# Editing a minibinder against RNA 2',3'-cyclic phosphodiesterase

The starting design is a 69-residue, four-helix minibinder that rests its aromatic third helix against RNA 2',3'-cyclic phosphodiesterase from Verrucomicrobiota. All structures, and each edit's effect on binding, are computed rather than measured.

Target: MPPVQPSHRLFVSLALPEPCRDALAALMDPIDGVRWTRPEQLHLTLRFLGDTLEQDAQLMIERLSAIRVEPFILPLEATGVFPPKSPPRILWAGLGTAHTRLFQLRQKVDDALLAAGWRGDVRSFEPHITVGRVVNASSKATAAWQQRHRAFAGPPFRVTSFQLMESELHSNGPAHRVYADFKLGD

Starting design: MKKLSSSEFSKELEEMFEEFEELAKNFESPEELEKALDFFKEKFGNEVFWFFYFTFAEDFFEDFYEKNR

Predicted starting complex, target first:
């Protein structure tokens, strides 16, 4: 079967400033059966795109480049798990409840992606930063982590850009790279 | 097709995690992992699947590889 056209596993995200990455890394005490996100891979996802043909990605870049949003600040606070009642699978840090400007940016990203032909179903999920994945850890250990860190408060998360990121799977985990960078501004 | 609410999104993610965990007990190769991912993409749709993929499944490959060396 002939090879298909190149495709890329893409997502749109915000990279964290170094002080925020450092604060989040401080949550990553060793827990048997928890794999912590590599600090350089910490991010806040705006949209997951998935498998995207190269030509579609280029159209998306054109539309995303036209977005005009002023830089803004988000709180970095609170921790949690998902699912909240079952054995957890994801450990996360939050952005509090005051993130209207984040939703405004996400809406502009959604509009640009839809105009470029993206056909995703734009469902809401709460903004969060995944800090760890539960591979094989007890609910007791993850509950203790959540309780210990539930009042987490980090430095301000200054948002000055967003990225179209590519993920490639390797035997030693995902490799993330910047596919395109978009600076916020007038 | 019906749009999912936040609670429906969470329920579908929980189902996907449970099914993936059960299938993963029996994976013997990376090819089986890729086939399972294709199955879940079809069953759960793009948004639930890619959330699962980028949030959880990417790191599973390393654990799977260690388990099955």

The binder's Trp50, Phe51 and Phe54 cover target strands around Arg9, Phe11 and Phe48. Helix 1 lies against the target's Phe82 and Ile90, while acidic helix 4 faces its Arg35, Arg38 and Arg133.

## E47R and D59E

With E47R and D59E, predicted affinity decreases from the starting design. The binder's Glu47 and Asp59 originally form salt bridges with target Arg123 and Arg133, respectively. Reversing the charge beside Arg123 may cause repulsion, but the candidate cannot be placed reliably, so its contacts are unknown.

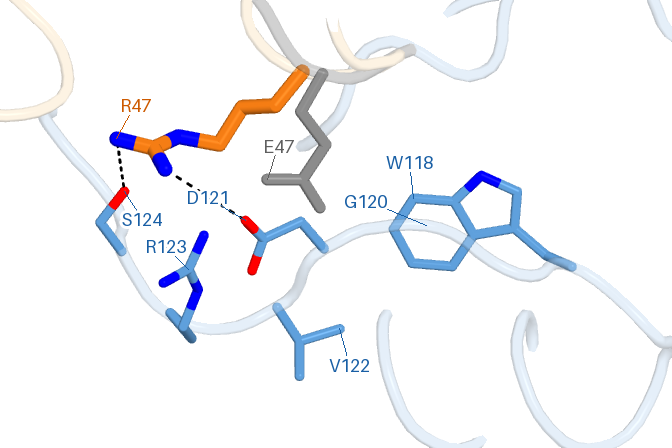
E47R near target Asp121 and Arg123, with the old side chain gray, the new one orange and target residues blue. Here and below, any dashes link polar atoms that lie close in one sampled model; the text follows the consensus of the predictions, so the two can differ.

## T55W and F56L

T55W and F56L send computed binding down. Where threonine only grazed the target, tryptophan hydrogen-bonds to its His128 and Thr130. Leucine trades target Arg89 and Arg133 for Ile90, and binder Glu47 loses its salt bridge. These losses may outweigh the new bonds.

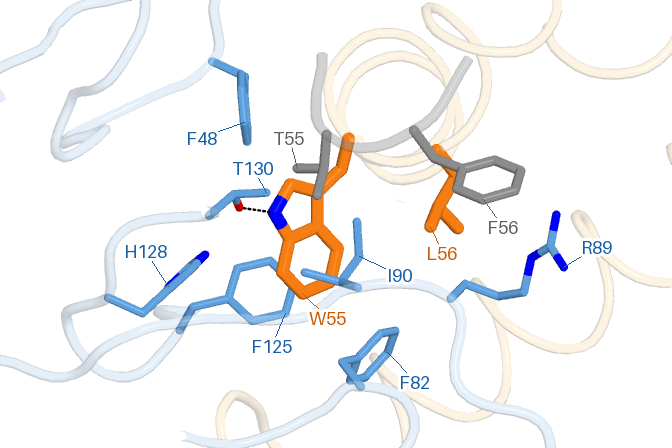
T55W and F56L near target Arg89, Ile90, His128 and Thr130.

## L4Y, E14Y, F56A and Y65L

Together, L4Y, E14Y, F56A and Y65L leave predicted affinity about the same. Binder position 4 releases target Arg123, while Tyr14 keeps target Pro83, Ala56 keeps only target Arg133, and position 65 moves from target Ser171 to Asn172. A new salt bridge from binder Glu18 to target Arg89 may offset the lost packing.

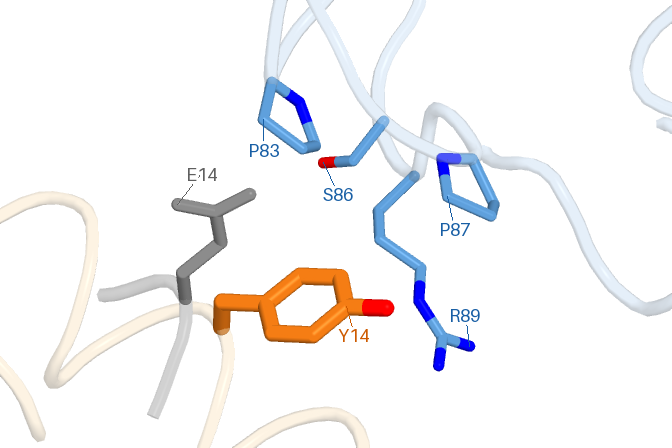
E14Y beside target Pro83, Ser86 and Arg89.

## S10Y and Y65L

Computed binding holds roughly steady with S10Y and Y65L, so the starting design remains the best design so far. Binder Tyr10 keeps target Phe82, adds Phe125 and hydrogen-bonds to the Glu126 backbone. Binder Leu65 leaves target Ser171 and binder Glu47 loses its salt bridge, so gains and losses may cancel.

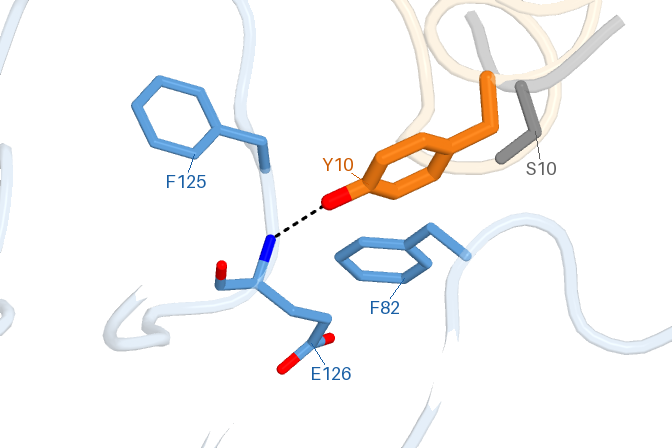
S10Y with target Phe82, Phe125 and Glu126.

## F9R and D63P

Predicted affinity decreases with F9R and D63P. Binder position 9 exchanges packing against target Arg123 for a hydrogen bond to the Ser124 backbone. Proline removes the aspartate's salt bridges to target Arg35 and Arg133 and may distort helix 4. Either edit could be responsible.

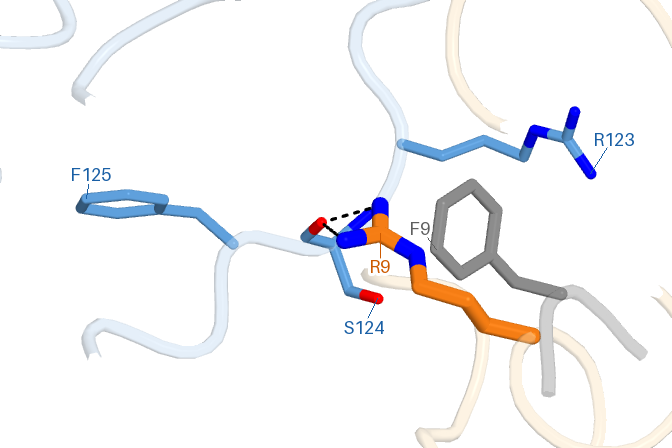
F9R near target Arg123, Ser124 and Phe125.

## K2R and F56Y

K2R and F56Y increase predicted affinity, and both carry forward in the best design so far. Binder Tyr56 still lies against target Arg89 and Arg133, and its added hydroxyl allows a hydrogen bond to the Val134 backbone. Position 2 has no lasting contact before or after, which makes that bond a plausible cause, although the edits are not separated.

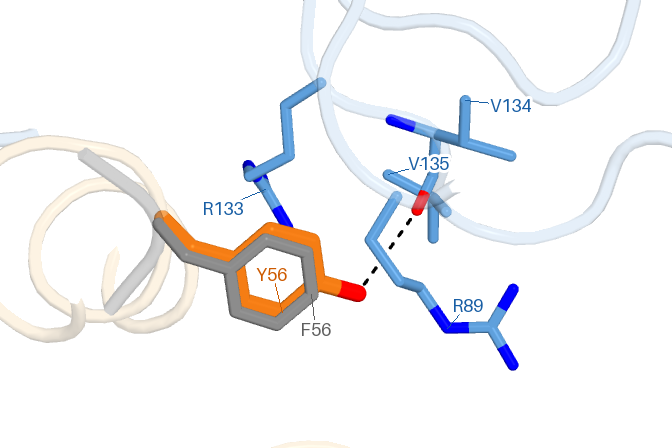
F56Y with target Arg89, Arg133 and Val134.

## E12N and F61L

Against the new best design so far, computed binding goes down with E12N and F61L. Binder position 12 loses a faint contact with target Arg123, and position 61 moves from target Leu169 to Pro174. Binder Tyr56 also loses its hydrogen bond, so part of the cost may be indirect.

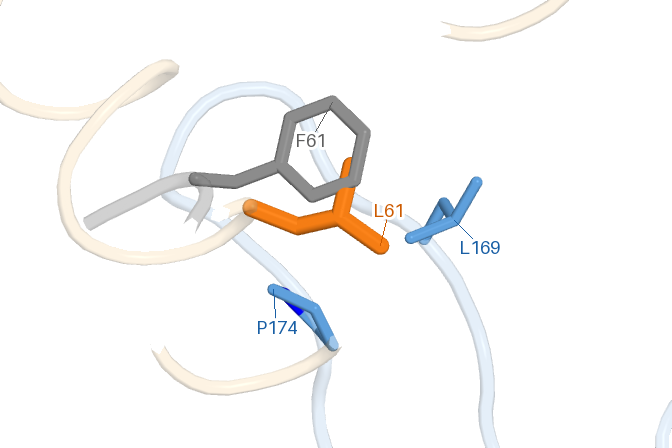
F61L near target Leu169 and Pro174.

## K3R, E21D, E47F and E58K

The candidate carrying K3R, E21D, E47F and E58K shows decreased predicted affinity. Binder Arg3 only brushes the target, and Asp21 keeps the bridge to target Arg89. Binder Phe47 loses the hydrogen bond to the target's Arg123 backbone, and Lys58 loses the one to target Ser167. The whole binder also shifts, obscuring any single cause.

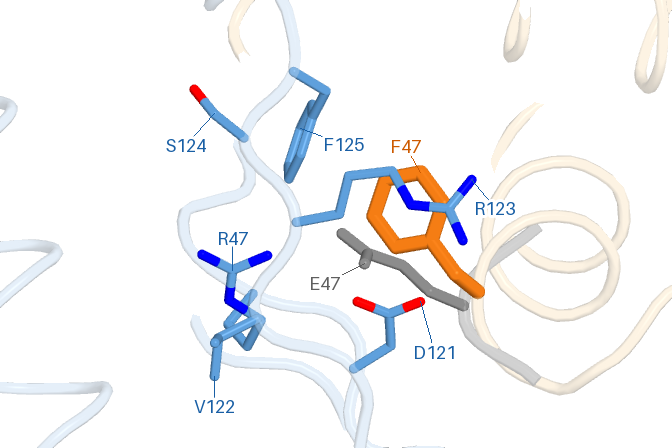
E47F among target Arg47, Asp121, Arg123 and Phe125.

## S10N, M16L, F39Y and T55N

Computed binding goes up with S10N, M16L, F39Y and T55N, and all four join the best design so far. Where binder Thr55 rested on target Phe48, Asn55 meets target Ile90 and hydrogen-bonds to His128 and Thr130, its backbone bonding to Arg133. A small amide appears to suit this polar spot.

Binder position 10 moves from target Phe82 to Pro84, while positions 16 and 39 stay off the interface. Binder Arg2 now forms a salt bridge with target Asp121 and pairs backbones with Val122. No single edit can take the credit.

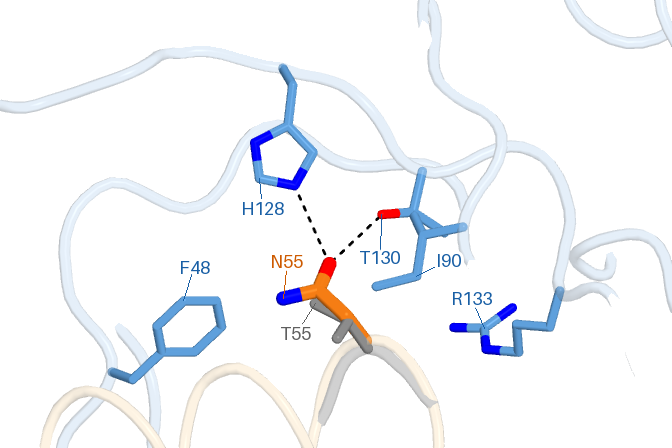
T55N among target Phe48, Ile90, His128 and Thr130.

## E21D and R69Y

E21D and R69Y leave computed binding essentially unchanged and are not kept. The shorter acid still reaches target Arg89, and the binder's last residue engages the target in neither form.

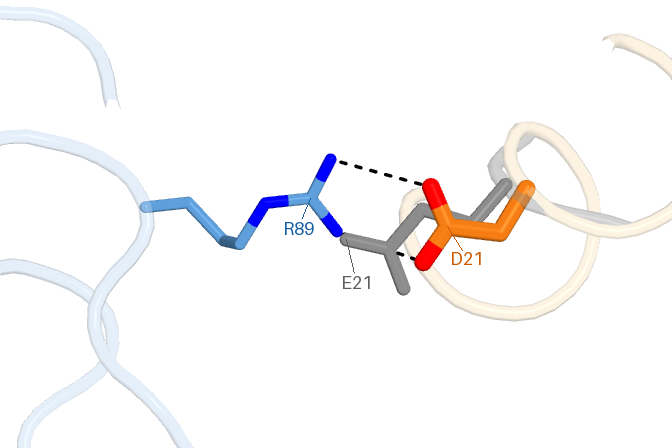
E21D beside target Arg89.

## E47Q and F51V

Predicted affinity decreases sharply with E47Q and F51V. The neutral glutamine loses salt bridges to target Arg47 and Arg123. The smaller valine keeps target Phe48 and gains Phe125 but no longer reaches Phe82, Ile90 or His128. Binder Arg2 also detaches, so lost charge pairing and lost packing probably both contribute.

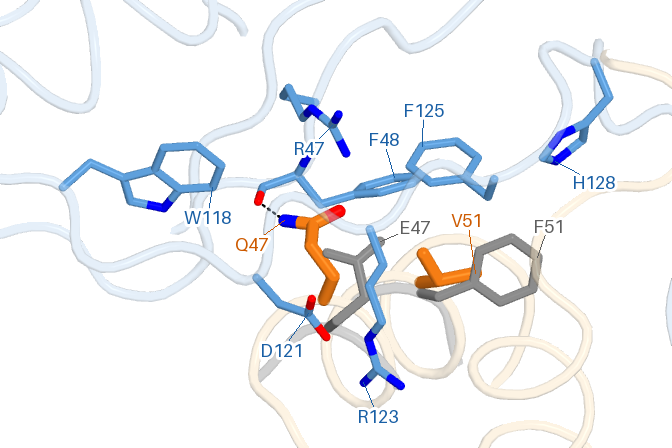
E47Q and F51V near target Arg47, Phe48, Arg123 and His128.

## W50Y, F54Y, N55F and E62H

Combining W50Y, F54Y, N55F and E62H drives computed binding far down. Binder Tyr50 no longer covers target Arg9, and Tyr54 loses target Leu10 and Gly50. Binder Phe55 touches target His128 and Thr130 but cannot hydrogen-bond to them, and His62 gives up the bridge to target Arg38. Binder Arg2 lets go too, and the damage may well be shared.

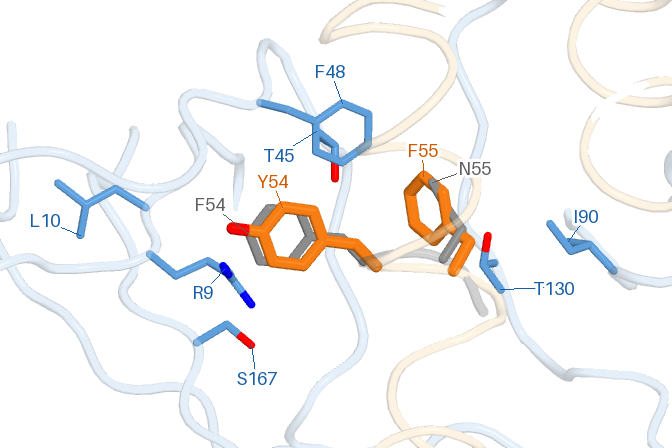
F54Y and N55F near target Arg9, Phe48 and Thr130.

## R2H and Y53W

With R2H and Y53W, predicted affinity decreases. Histidine loses the arginine's hold on target Asp121 and Val122, and binder Met1 and Leu4 release Val122 as well. Binder Trp53 lies against target Arg9 and Leu169 but lacks the tyrosine's hydrogen bond to Arg9. Both losses are plausible causes.

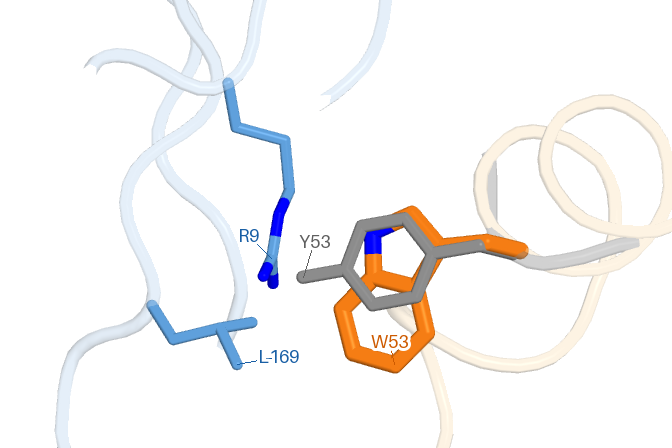
Y53W beside target Arg9 and Leu169.

## N10E and R69Q

N10E and R69Q bring computed binding down. Binder position 10 returns from target Pro84 to Phe82, while position 69 remains free. Helix 1 regains packing on Phe82, but binder Arg2 loses its contacts, which may be the greater effect.

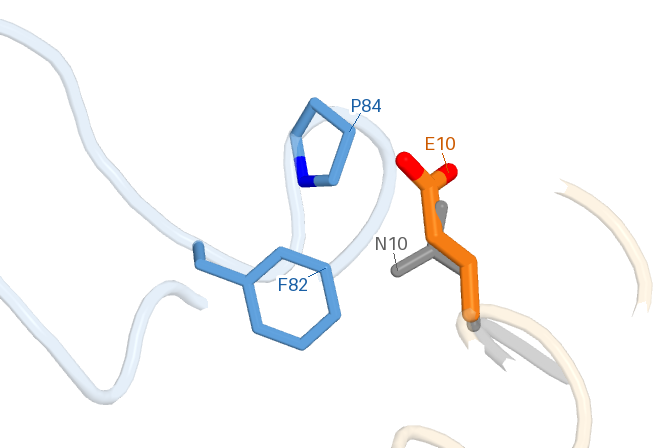
N10E near target Phe82 and Pro84.

## R2K and Y65L

Predicted affinity decreases for R2K with Y65L. Lysine keeps the positive charge yet scarcely reaches target Asp121 and Val122, and leucine only skims target Ser171. Since Y65L appears in earlier neutral candidates, suspicion falls on R2K: arginine's broad guanidinium group may matter beyond its charge.

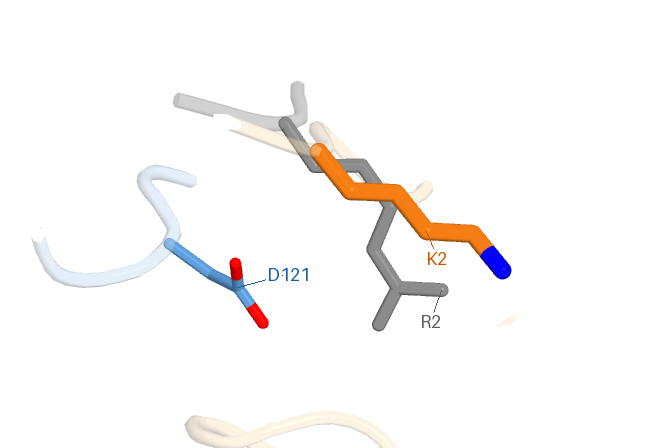
R2K beside target Asp121.

## E18D and E58H

Computed binding goes down with E18D and E58H. Binder Asp18 turns a marginal contact with target Arg89 into a salt bridge, but His58 keeps the hydrogen bond to target Ser167 without the one to His176. Binder Asn55 also loses its bond to target His128, and the new bridge apparently does not compensate.

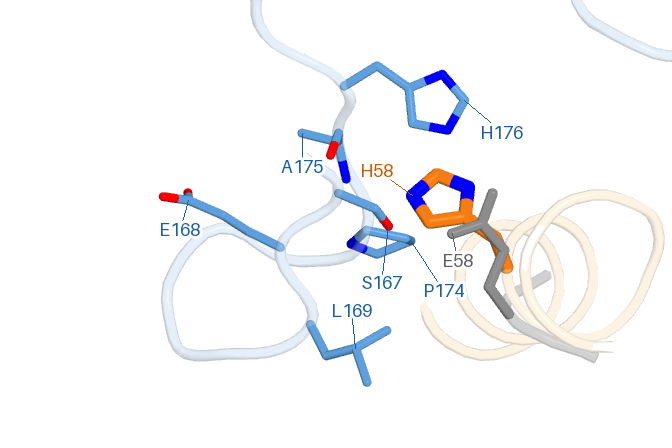
E58H among target Ser167, Pro174 and His176.

## L4Y, W50N, Y53E and D63Q

A large decrease in predicted affinity follows L4Y, W50N, Y53E and D63Q. Binder Asn50 keeps only target Phe48, whereas tryptophan also covered Arg9, Gly50 and Asp51. Binder Tyr4 loses backbone pairing with target Val122, binder Arg2 detaches, and Gln63 cannot form the salt bridge to target Arg35. A new bridge from binder Glu53 to target Arg9 seems too little in return.

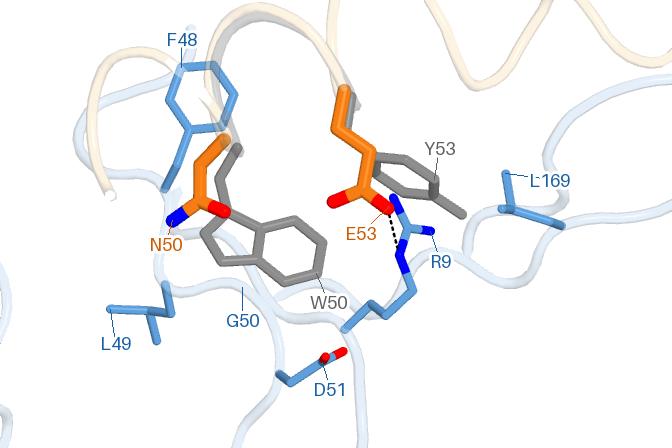
W50N and Y53E near target Arg9, Phe48 and Asp51.

## S6N and D59G

With S6N and D59G, predicted affinity increases, and both are kept. Binder position 6 moves its hydrogen bond from target Glu126 to Arg123 while still touching Glu126. Glycine gives up the aspartate's salt bridge to target Arg133 but bonds to it through the backbone, and binder Asp63 takes over the bridge. That handover may explain why losing the side chain is tolerated, though neither edit is tested alone.

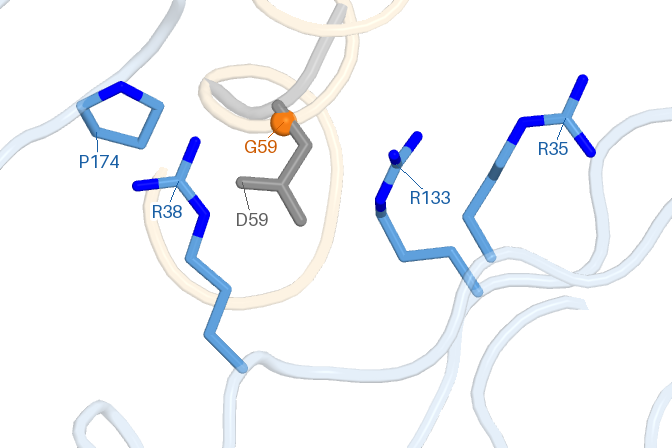
D59G near target Arg35, Arg38 and Arg133.

## K2R, S6N, S10N, M16L, F39Y, T55N, F56Y and D59G together

The last candidate is the best overall. Its predicted affinity is far above the starting design's, and its interface is modelled with confidence.

Final design: MRKLSNSEFNKELEELFEEFEELAKNFESPEELEKALDYFKEKFGNEVFWFFYFNYAEGFFEDFYEKNR

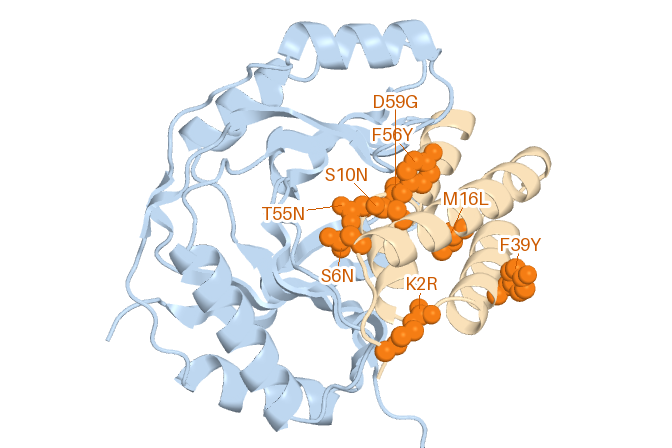
The final complex, with the target pale blue, the binder pale orange and side chains that differ from the start as orange spheres.

The predictions favor an aromatic core on binder helix 3. Trp50, Phe51 and Phe54 surround target Phe48, and Tyr53 hydrogen-bonds to target Arg9. Next to this core they favor a small amide at position 55 for target His128 and Thr130, and tyrosine at 56 for the target's Val134 backbone.

Around the core, binder acids at 21, 47, 62 and 63 meet target arginines, and binder Glu58 bonds to target Ser167 and His176. At the N-terminus, the favored design has Arg2 against target Asp121, backbone pairing with target Val122, and asparagines at binder positions 6 and 10.

Because edits come in groups, these preferences are inferences. The predictions argue against shrinking the core aromatics, placing a bulky ring at 55, removing the acids at 47 or 58, and replacing Arg2 once it is engaged, even with lysine.